The site on this DUF732 domain-containing protein from Mycobacterium posed a problem of mixed chemistry. Its largely helical surface set aliphatic side chains among amides, hydroxyls and basic groups, so a partner had to cover nonpolar patches without leaving their polar neighbours unsatisfied.

The target sequence was: MKTFTMIPRAVFVVLASFLSVSSMTPPLARAEGTACESRGFDLATCDQYFLDDLRKRGVPFTDPGAAIRIGHGTADYLTQHPTMKGITAIANRLIKDNSNVNFTVQNAVNFIKVSAHYYGPPGLEEQLEAAAS

The starting design, a 74-residue minibinder, was: NKTKKIKFSEAKPFLEEVKEKFKKDNEAYMFIIANKKLEDEVKKIFEEVFKDEPSIKLGSFEEGDSVTFLVIKN

Computed backbone of the complex, before any changes:
Amino acid sequence: MKTFTMIPRAVFVVLASFLSVSSMTPPLARAEGTACESRGFDLATCDQYFLDDLRKRGVPFTDPGAAIRIGHGTADYLTQHPTMKGITAIANRLIKDNSNVNFTVQNAVNFIKVSAHYYGPPGLEEQLEAAAS
Amino acid sequence: NKTKKIKFSEAKPFLEEVKEKFKKDNEAYMFIIANKKLEDEVKKIFEEVFKDEPSIKLGSFEEGDSVTFLVIKN
């Protein structure tokens, strides 16, 4: 279990202006965008590369827009839970939510890798590889 | 392959089967044990079965009274 020192929510309510500043600190990686954008590509190109990589790895999807949204959500979740526990949780969710397309365990793992590679902040993919070591 | 719900008594033979399959494939495997209190016992079995395969990793996630395991080759 991760140690969590932010339990006292009452303190944060009193410091609402600090909450705005605090929420900006983690999203400052957002100002550089995703790892794909940091490599010099606009988001439309990153979306195309993301979908192409899913196809190359045999990950099925019926709705490209949904795949992109779920890819961002996957990367966002793993940014906050960059552990084997987090990977297992999101893989389980992906399989449950995609039963209509015969989504395999390997499909979920590949979707996670591709999502982190394109839509995670710089360094997330390496962080996940280290957690899996 | 798909997630398989197994009994605890089946965990070791299942993981040994997965170990043999990793000689032939690079698939990921997932299984569920209905009693989350057995999570540490399953982890011990994993460590014993895969002690000679450090590239193979185990993840776990508790949901309700169950625990789901993911076995991947890094």

All structures and outcomes described here came from computational prediction, and none from experiment. Each mutant was made from, and compared with, the best design at that point, called the parent sequence.

## Alanine 34 to glycine

Changing alanine 34 to glycine in the starting design shifted predicted binding favourably. Neither residue made a steady contact with the target from this loop, so the contacts did not explain the gain, although glycine may have eased the loop's backbone geometry. The mutant became the parent sequence.

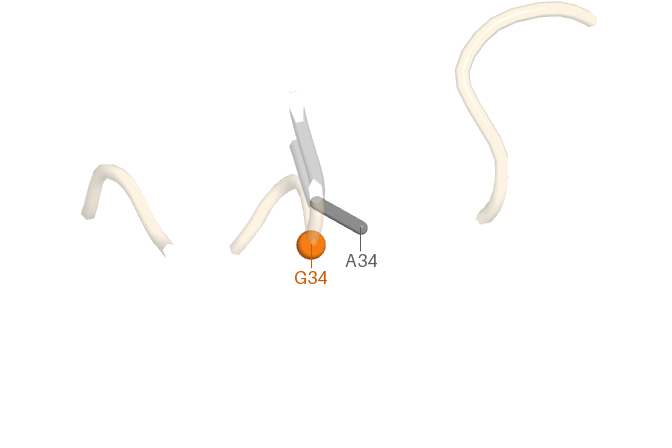
Alanine 34 to glycine, with the old side chain gray and the new orange; target residues, blue in other close-ups, were too distant to draw. Only one of the repeated predictions is pictured each time, with dashes for its possible hydrogen bonds; the text goes by what most predictions agree on, which may be fewer bonds.

## Glutamate 63 to glutamine

The predicted outcome of glutamate 63 to glutamine was a large loss of binding. On the second strand, glutamate had hydrogen-bonded to target Asn92 and formed a salt bridge with target Lys96. Glutamine hydrogen-bonded to both, which suggested that the missing charge mattered, though several contacts elsewhere also lapsed.

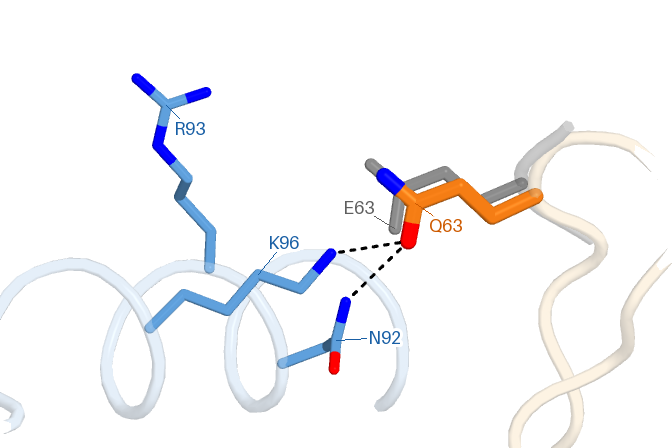
Glutamate 63 to glutamine, beside target Asn92, Arg93 and Lys96.

## Leucine 70 to isoleucine

With leucine 70 changed to isoleucine, the binder was expected to bind less tightly. This third-strand residue still lay against target Thr88 and now reached target Val105, but binder Ala28 and Met30 lost some packing. Branching nearer the backbone may have altered how the sheet settled on the target.

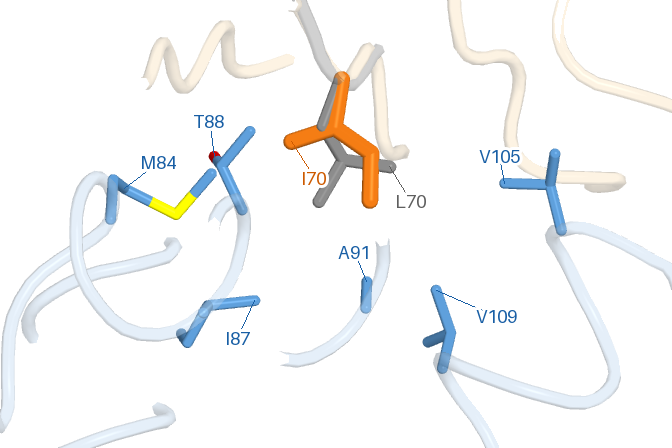
Leucine 70 to isoleucine, near target Met84, Thr88 and Val105.

## Lysine 2 and methionine 30 to asparagine

When lysine 2 to asparagine and methionine 30 to asparagine were engineered together, the modelled binder became a far looser partner. From the first strand, Met30 had nestled among target Ala91, Asn92, Ile95 and Val105; the shorter, polar asparagine reached only Val105. The binder's first two residues also lost their hydrogen bonds to the target backbone. This mutant alone could not apportion the damage.

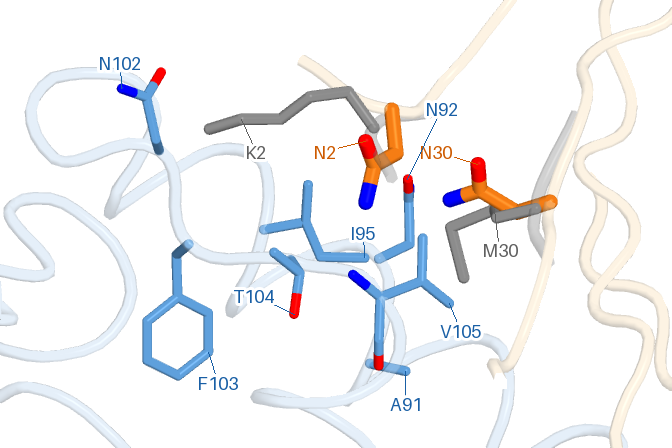
Lysine 2 and methionine 30 to asparagine, near target Ala91, Ile95, Asn102 and Val105.

## Leucine 70 to methionine

Carrying leucine 70 to methionine, the binder was predicted to bind far worse than the parent sequence. Methionine kept the contact with target Thr88 and added target Ile87, but hydrogen bonds from binder Lys2 and Glu63 disappeared. The longer side chain may have gained its reach at the expense of the wider fit.

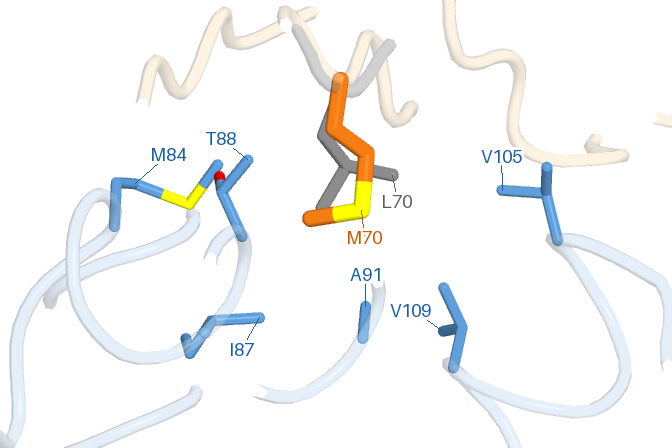
Leucine 70 to methionine, near target Met84, Ile87 and Thr88.

## Alanine 28 to aspartate

Set against the parent sequence, the alanine 28 to aspartate mutant was inferior in computed binding. This loop residue kept its backbone hydrogen bond to target Gln106 and added another bond to it, but its packing against target Val105, Gln106 and Val109 shrank to Val109 alone. The extra bond probably did not repay the cost of placing a charge beside two valines.

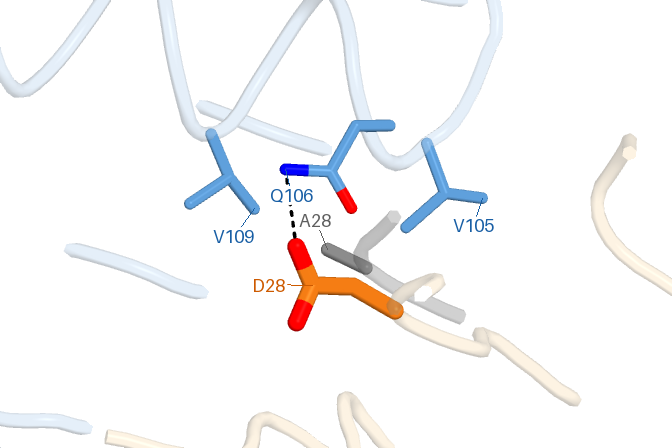
Alanine 28 to aspartate, beside target Val105, Gln106 and Val109.

## Glycine 59 to alanine

Glycine 59 to alanine, placed in the parent sequence, shifted predicted binding sharply for the worse. The second-strand glycine had only grazed target Met84 and Thr88. An added methyl group may have found no room there, but the mutant could not be positioned reliably on the target, so the cause remained uncertain.

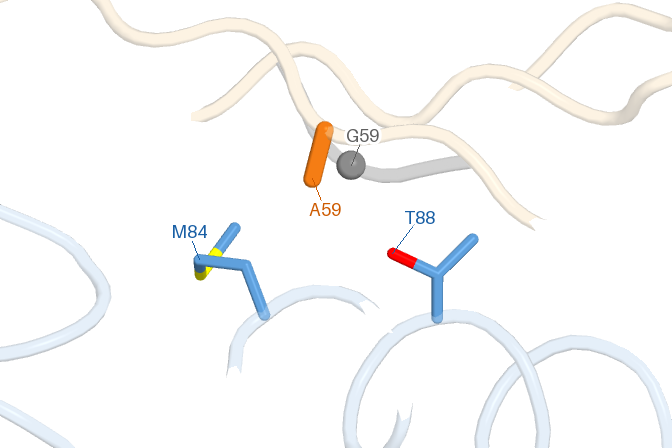
Glycine 59 to alanine, near target Met84 and Thr88.

## Leucine 70 to valine

For engagement of the target, the computed outcome of leucine 70 to valine was a large loss. Valine still met target Thr88, but binder Ala28 lost packing and binder Lys2 lost its bond to target Val101. Three hydrophobic replacements had now fared worse, suggesting that leucine's particular shape counted.

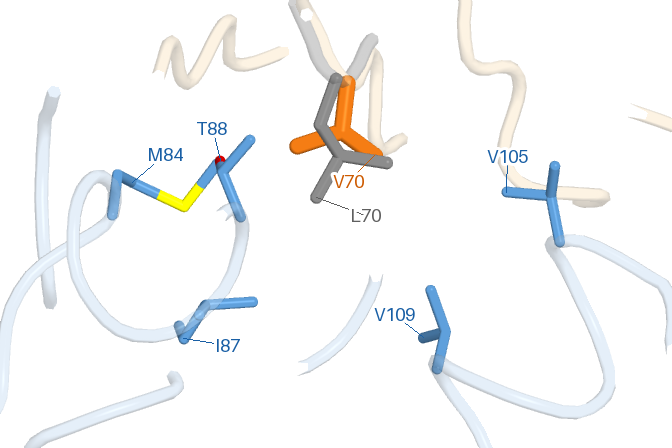
Leucine 70 to valine, near target Met84, Thr88 and Val105.

## Glutamate 27 to methionine

With glutamate 27 changed to methionine, the binder was expected to bind about as tightly as before. Both loop residues merely brushed target Gln106, consistent with a peripheral position, although a few contacts shifted elsewhere. The substitution was not retained.

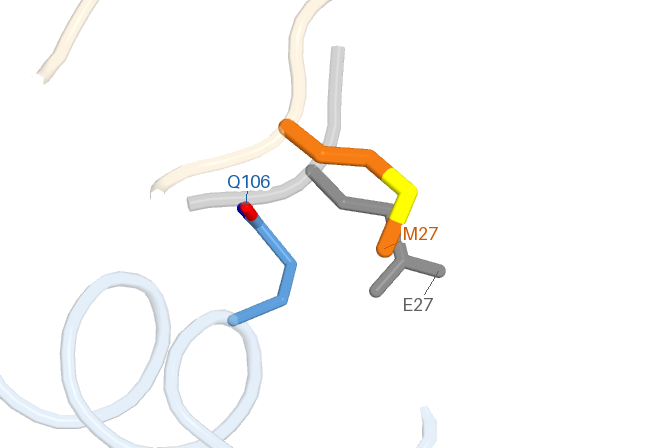
Glutamate 27 to methionine, beside target Gln106.

## Serine 60 to tyrosine

Engineering serine 60 to tyrosine gave the target a looser predicted partner. Like serine, the aromatic residue only skimmed target Lys85 and Thr88 from the second strand, and binder Ala28 lost contact with target Val105. The added bulk apparently bought no useful packing.

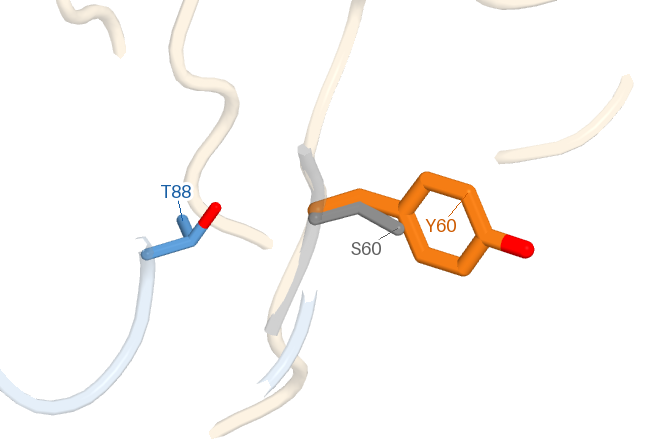
Serine 60 to tyrosine, near target Thr88.

## Threonine 3 to isoleucine and isoleucine 32 to glutamate

Carrying both threonine 3 to isoleucine and isoleucine 32 to glutamate, the binder was predicted to bind better than the parent sequence. In the amino-terminal loop, threonine had scarcely reached target Ile95 and Val105, whereas isoleucine rested against target Asn92 and Ile95. First-strand position 32, previously without steady contact, brought a carboxylate just within reach of target Lys96. Either change might have outweighed the packing lost by binder Ala28 and Met30, and both were carried forward.

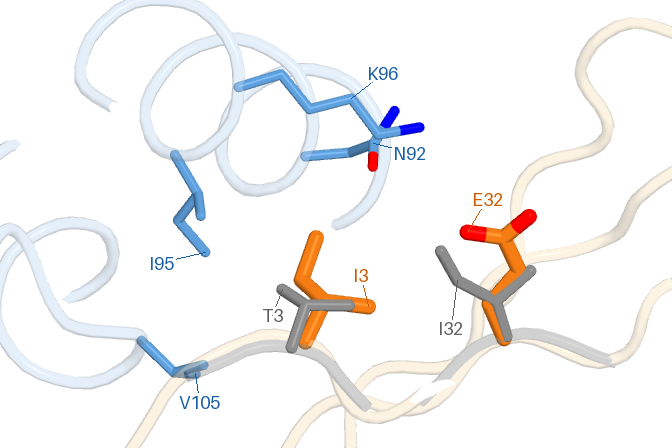
Threonine 3 to isoleucine and isoleucine 32 to glutamate, near target Asn92, Ile95, Lys96 and Val105.

## Lysine 2 to asparagine

Compared with the parent sequence, the lysine 2 to asparagine mutant was essentially indistinguishable in predicted binding. It traded a hydrogen bond to the backbone of target Val101 for packing against target Thr104, and binder Asn1 lost its backbone bond. This tolerance pointed to the replacement of Met30 as the likelier cause of the earlier double mutant's loss, although the background had since changed. Lysine was kept.

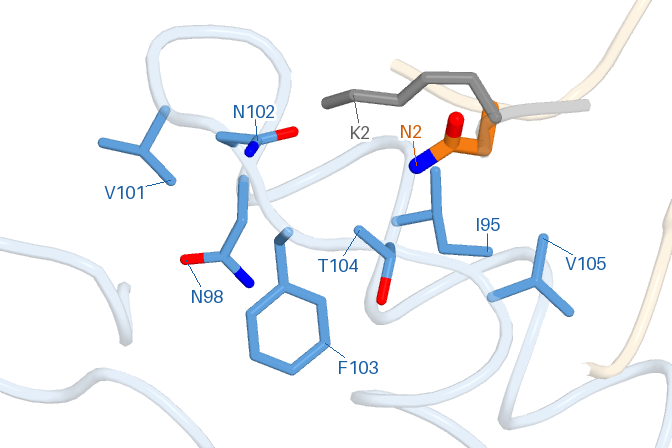
Lysine 2 to asparagine, near target Val101, Asn102, Thr104 and Val105.

## Glutamate 62 to proline

Introduced into the parent sequence, glutamate 62 to proline moved computed binding in a favourable direction. Glutamate had made no steady contact, and proline only brushed target Lys85, so direct interactions explained little. The ring may have restrained the second strand in a useful conformation. The substitution was adopted.

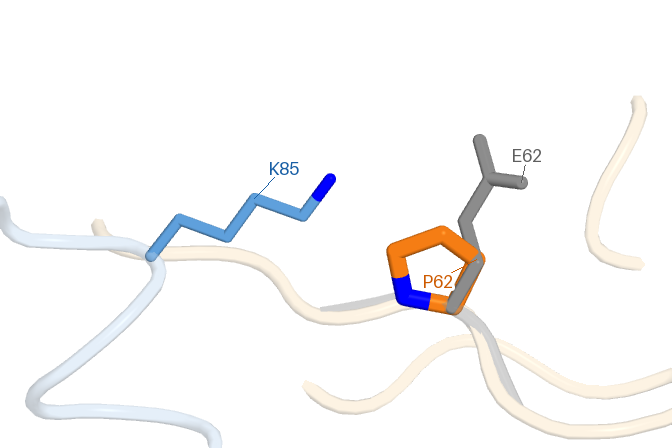
Glutamate 62 to proline, near target Lys85.

## Phenylalanine 61 to aspartate

The predicted outcome of phenylalanine 61 to aspartate was an improvement in binding. The second-strand phenylalanine had lain across target Lys85, Thr88 and Ala89. Aspartate kept the last two contacts and hydrogen-bonded to target Asn92, while binder Lys57 and Leu70 gained packing against target Met84. A small acceptor perhaps let the sheet sit closer, and this mutant became the parent sequence.

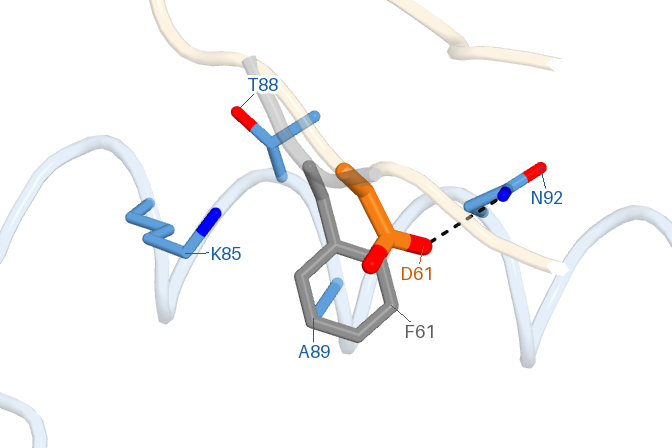
Phenylalanine 61 to aspartate, beside target Lys85, Thr88, Ala89 and Asn92.

## Aspartate 61 to glutamine

With aspartate 61 changed to glutamine, the binder was expected to hold less tightly. Glutamine reproduced phenylalanine's contacts and lacked the hydrogen bond to target Asn92, although binder Glu63 picked one up. Binder Leu70 also parted from target Met84. Both larger, neutral residues thus trailed aspartate, whose advantage may have been size, charge or both.

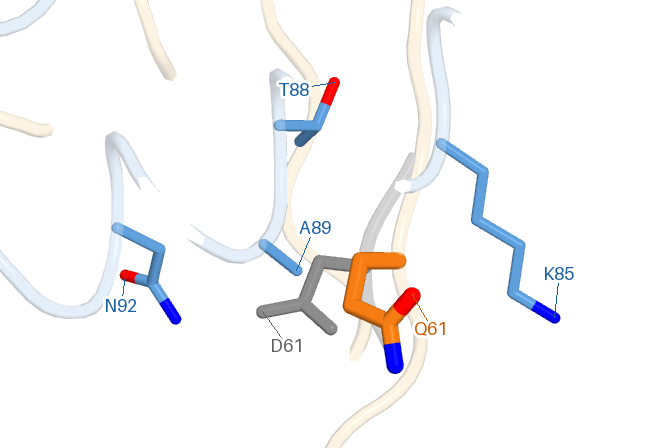
Aspartate 61 to glutamine, beside target Lys85, Thr88, Ala89 and Asn92.

## Asparagine 1 to phenylalanine

Once asparagine 1 to phenylalanine was built in, the modelled binder was a far looser partner. Asparagine had packed against target Val105 and shared a backbone hydrogen bond with it, whereas phenylalanine only grazed target Ser99. The salt bridge to target Lys96 passed from binder Glu32 to Glu63. Since the backbone bond had earlier been lost without penalty, a wider displacement of the terminus seemed the likelier cause.

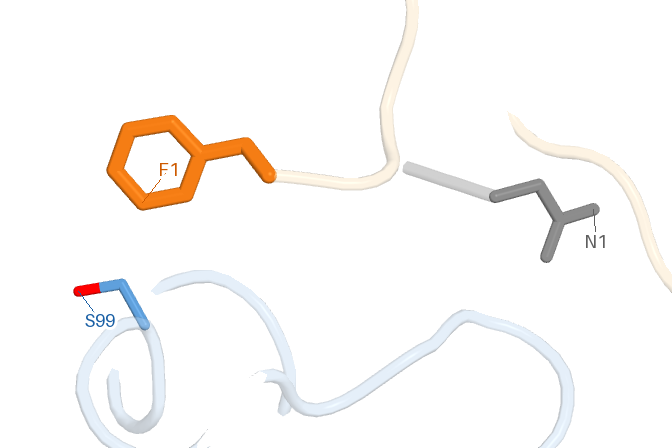
Asparagine 1 to phenylalanine near target Ser99, with the old binder laid onto the new pose.

## Alanine 28 to proline

Carrying alanine 28 to proline, the binder was predicted to bind better than the parent sequence. Alanine by then offered only a backbone hydrogen bond to target Gln106. Proline gave this up but packed against target Val105, Gln106 and Val109, and binder Glu63 regained its salt bridge with target Lys96. The nonpolar ring probably suited the valines as aspartate had not, and it was retained.

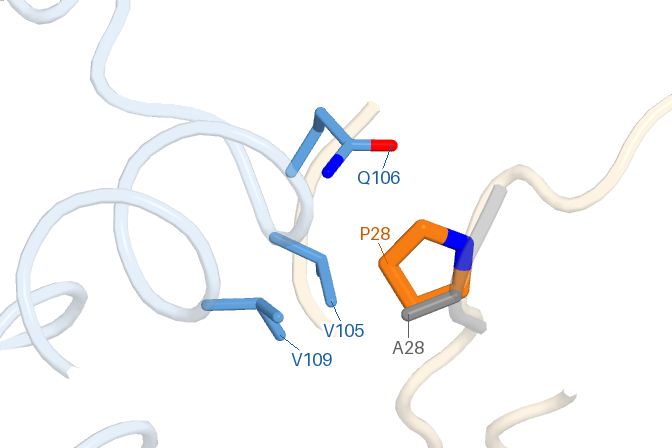
Alanine 28 to proline, beside target Val105, Gln106 and Val109.

## What the target favoured

The best design combined Ile3, Pro28, Glu32, Gly34, Asp61 and Pro62. It was predicted to bind far better than the starting design, and its interface was modelled with confidence.

Its sequence was: NKIKKIKFSEAKPFLEEVKEKFKKDNEPYMFEIGNKKLEDEVKKIFEEVFKDEPSIKLGSDPEGDSVTFLVIKN

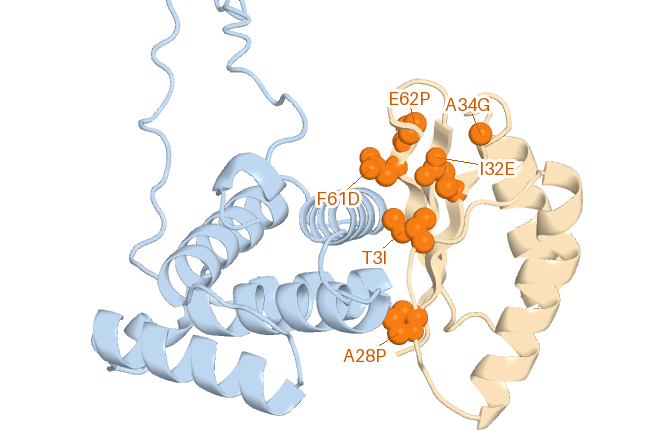
The final complex, with the target pale blue, the binder pale orange and side chains differing from the start as orange spheres.

The predictions favoured closely fitted nonpolar side chains over the target's helices: binder Leu70 on target Met84 and Thr88, binder Met30 among target Ala91, Asn92 and Val105, and binder Pro28 against target Val105 and Val109. Around these they favoured carboxylates, with binder Asp61 bonding to target Asn92 and binder Glu63 pairing with target Arg93 and Lys96. Binder Ile3 and Glu32, which met target Ile95 and Lys96, were supported only as a pair. Binder Gly34 and Pro62 helped with little or no contact, possibly through backbone conformation.

The predictions argued against replacing the binder's Leu70 even with similar residues, enlarging Gly59, neutralising position 63, or placing aspartate at 28 or, probably, a short polar residue at 30. They also preferred small polar residues to the aromatic rings tried at binder positions 1, 60 and 61.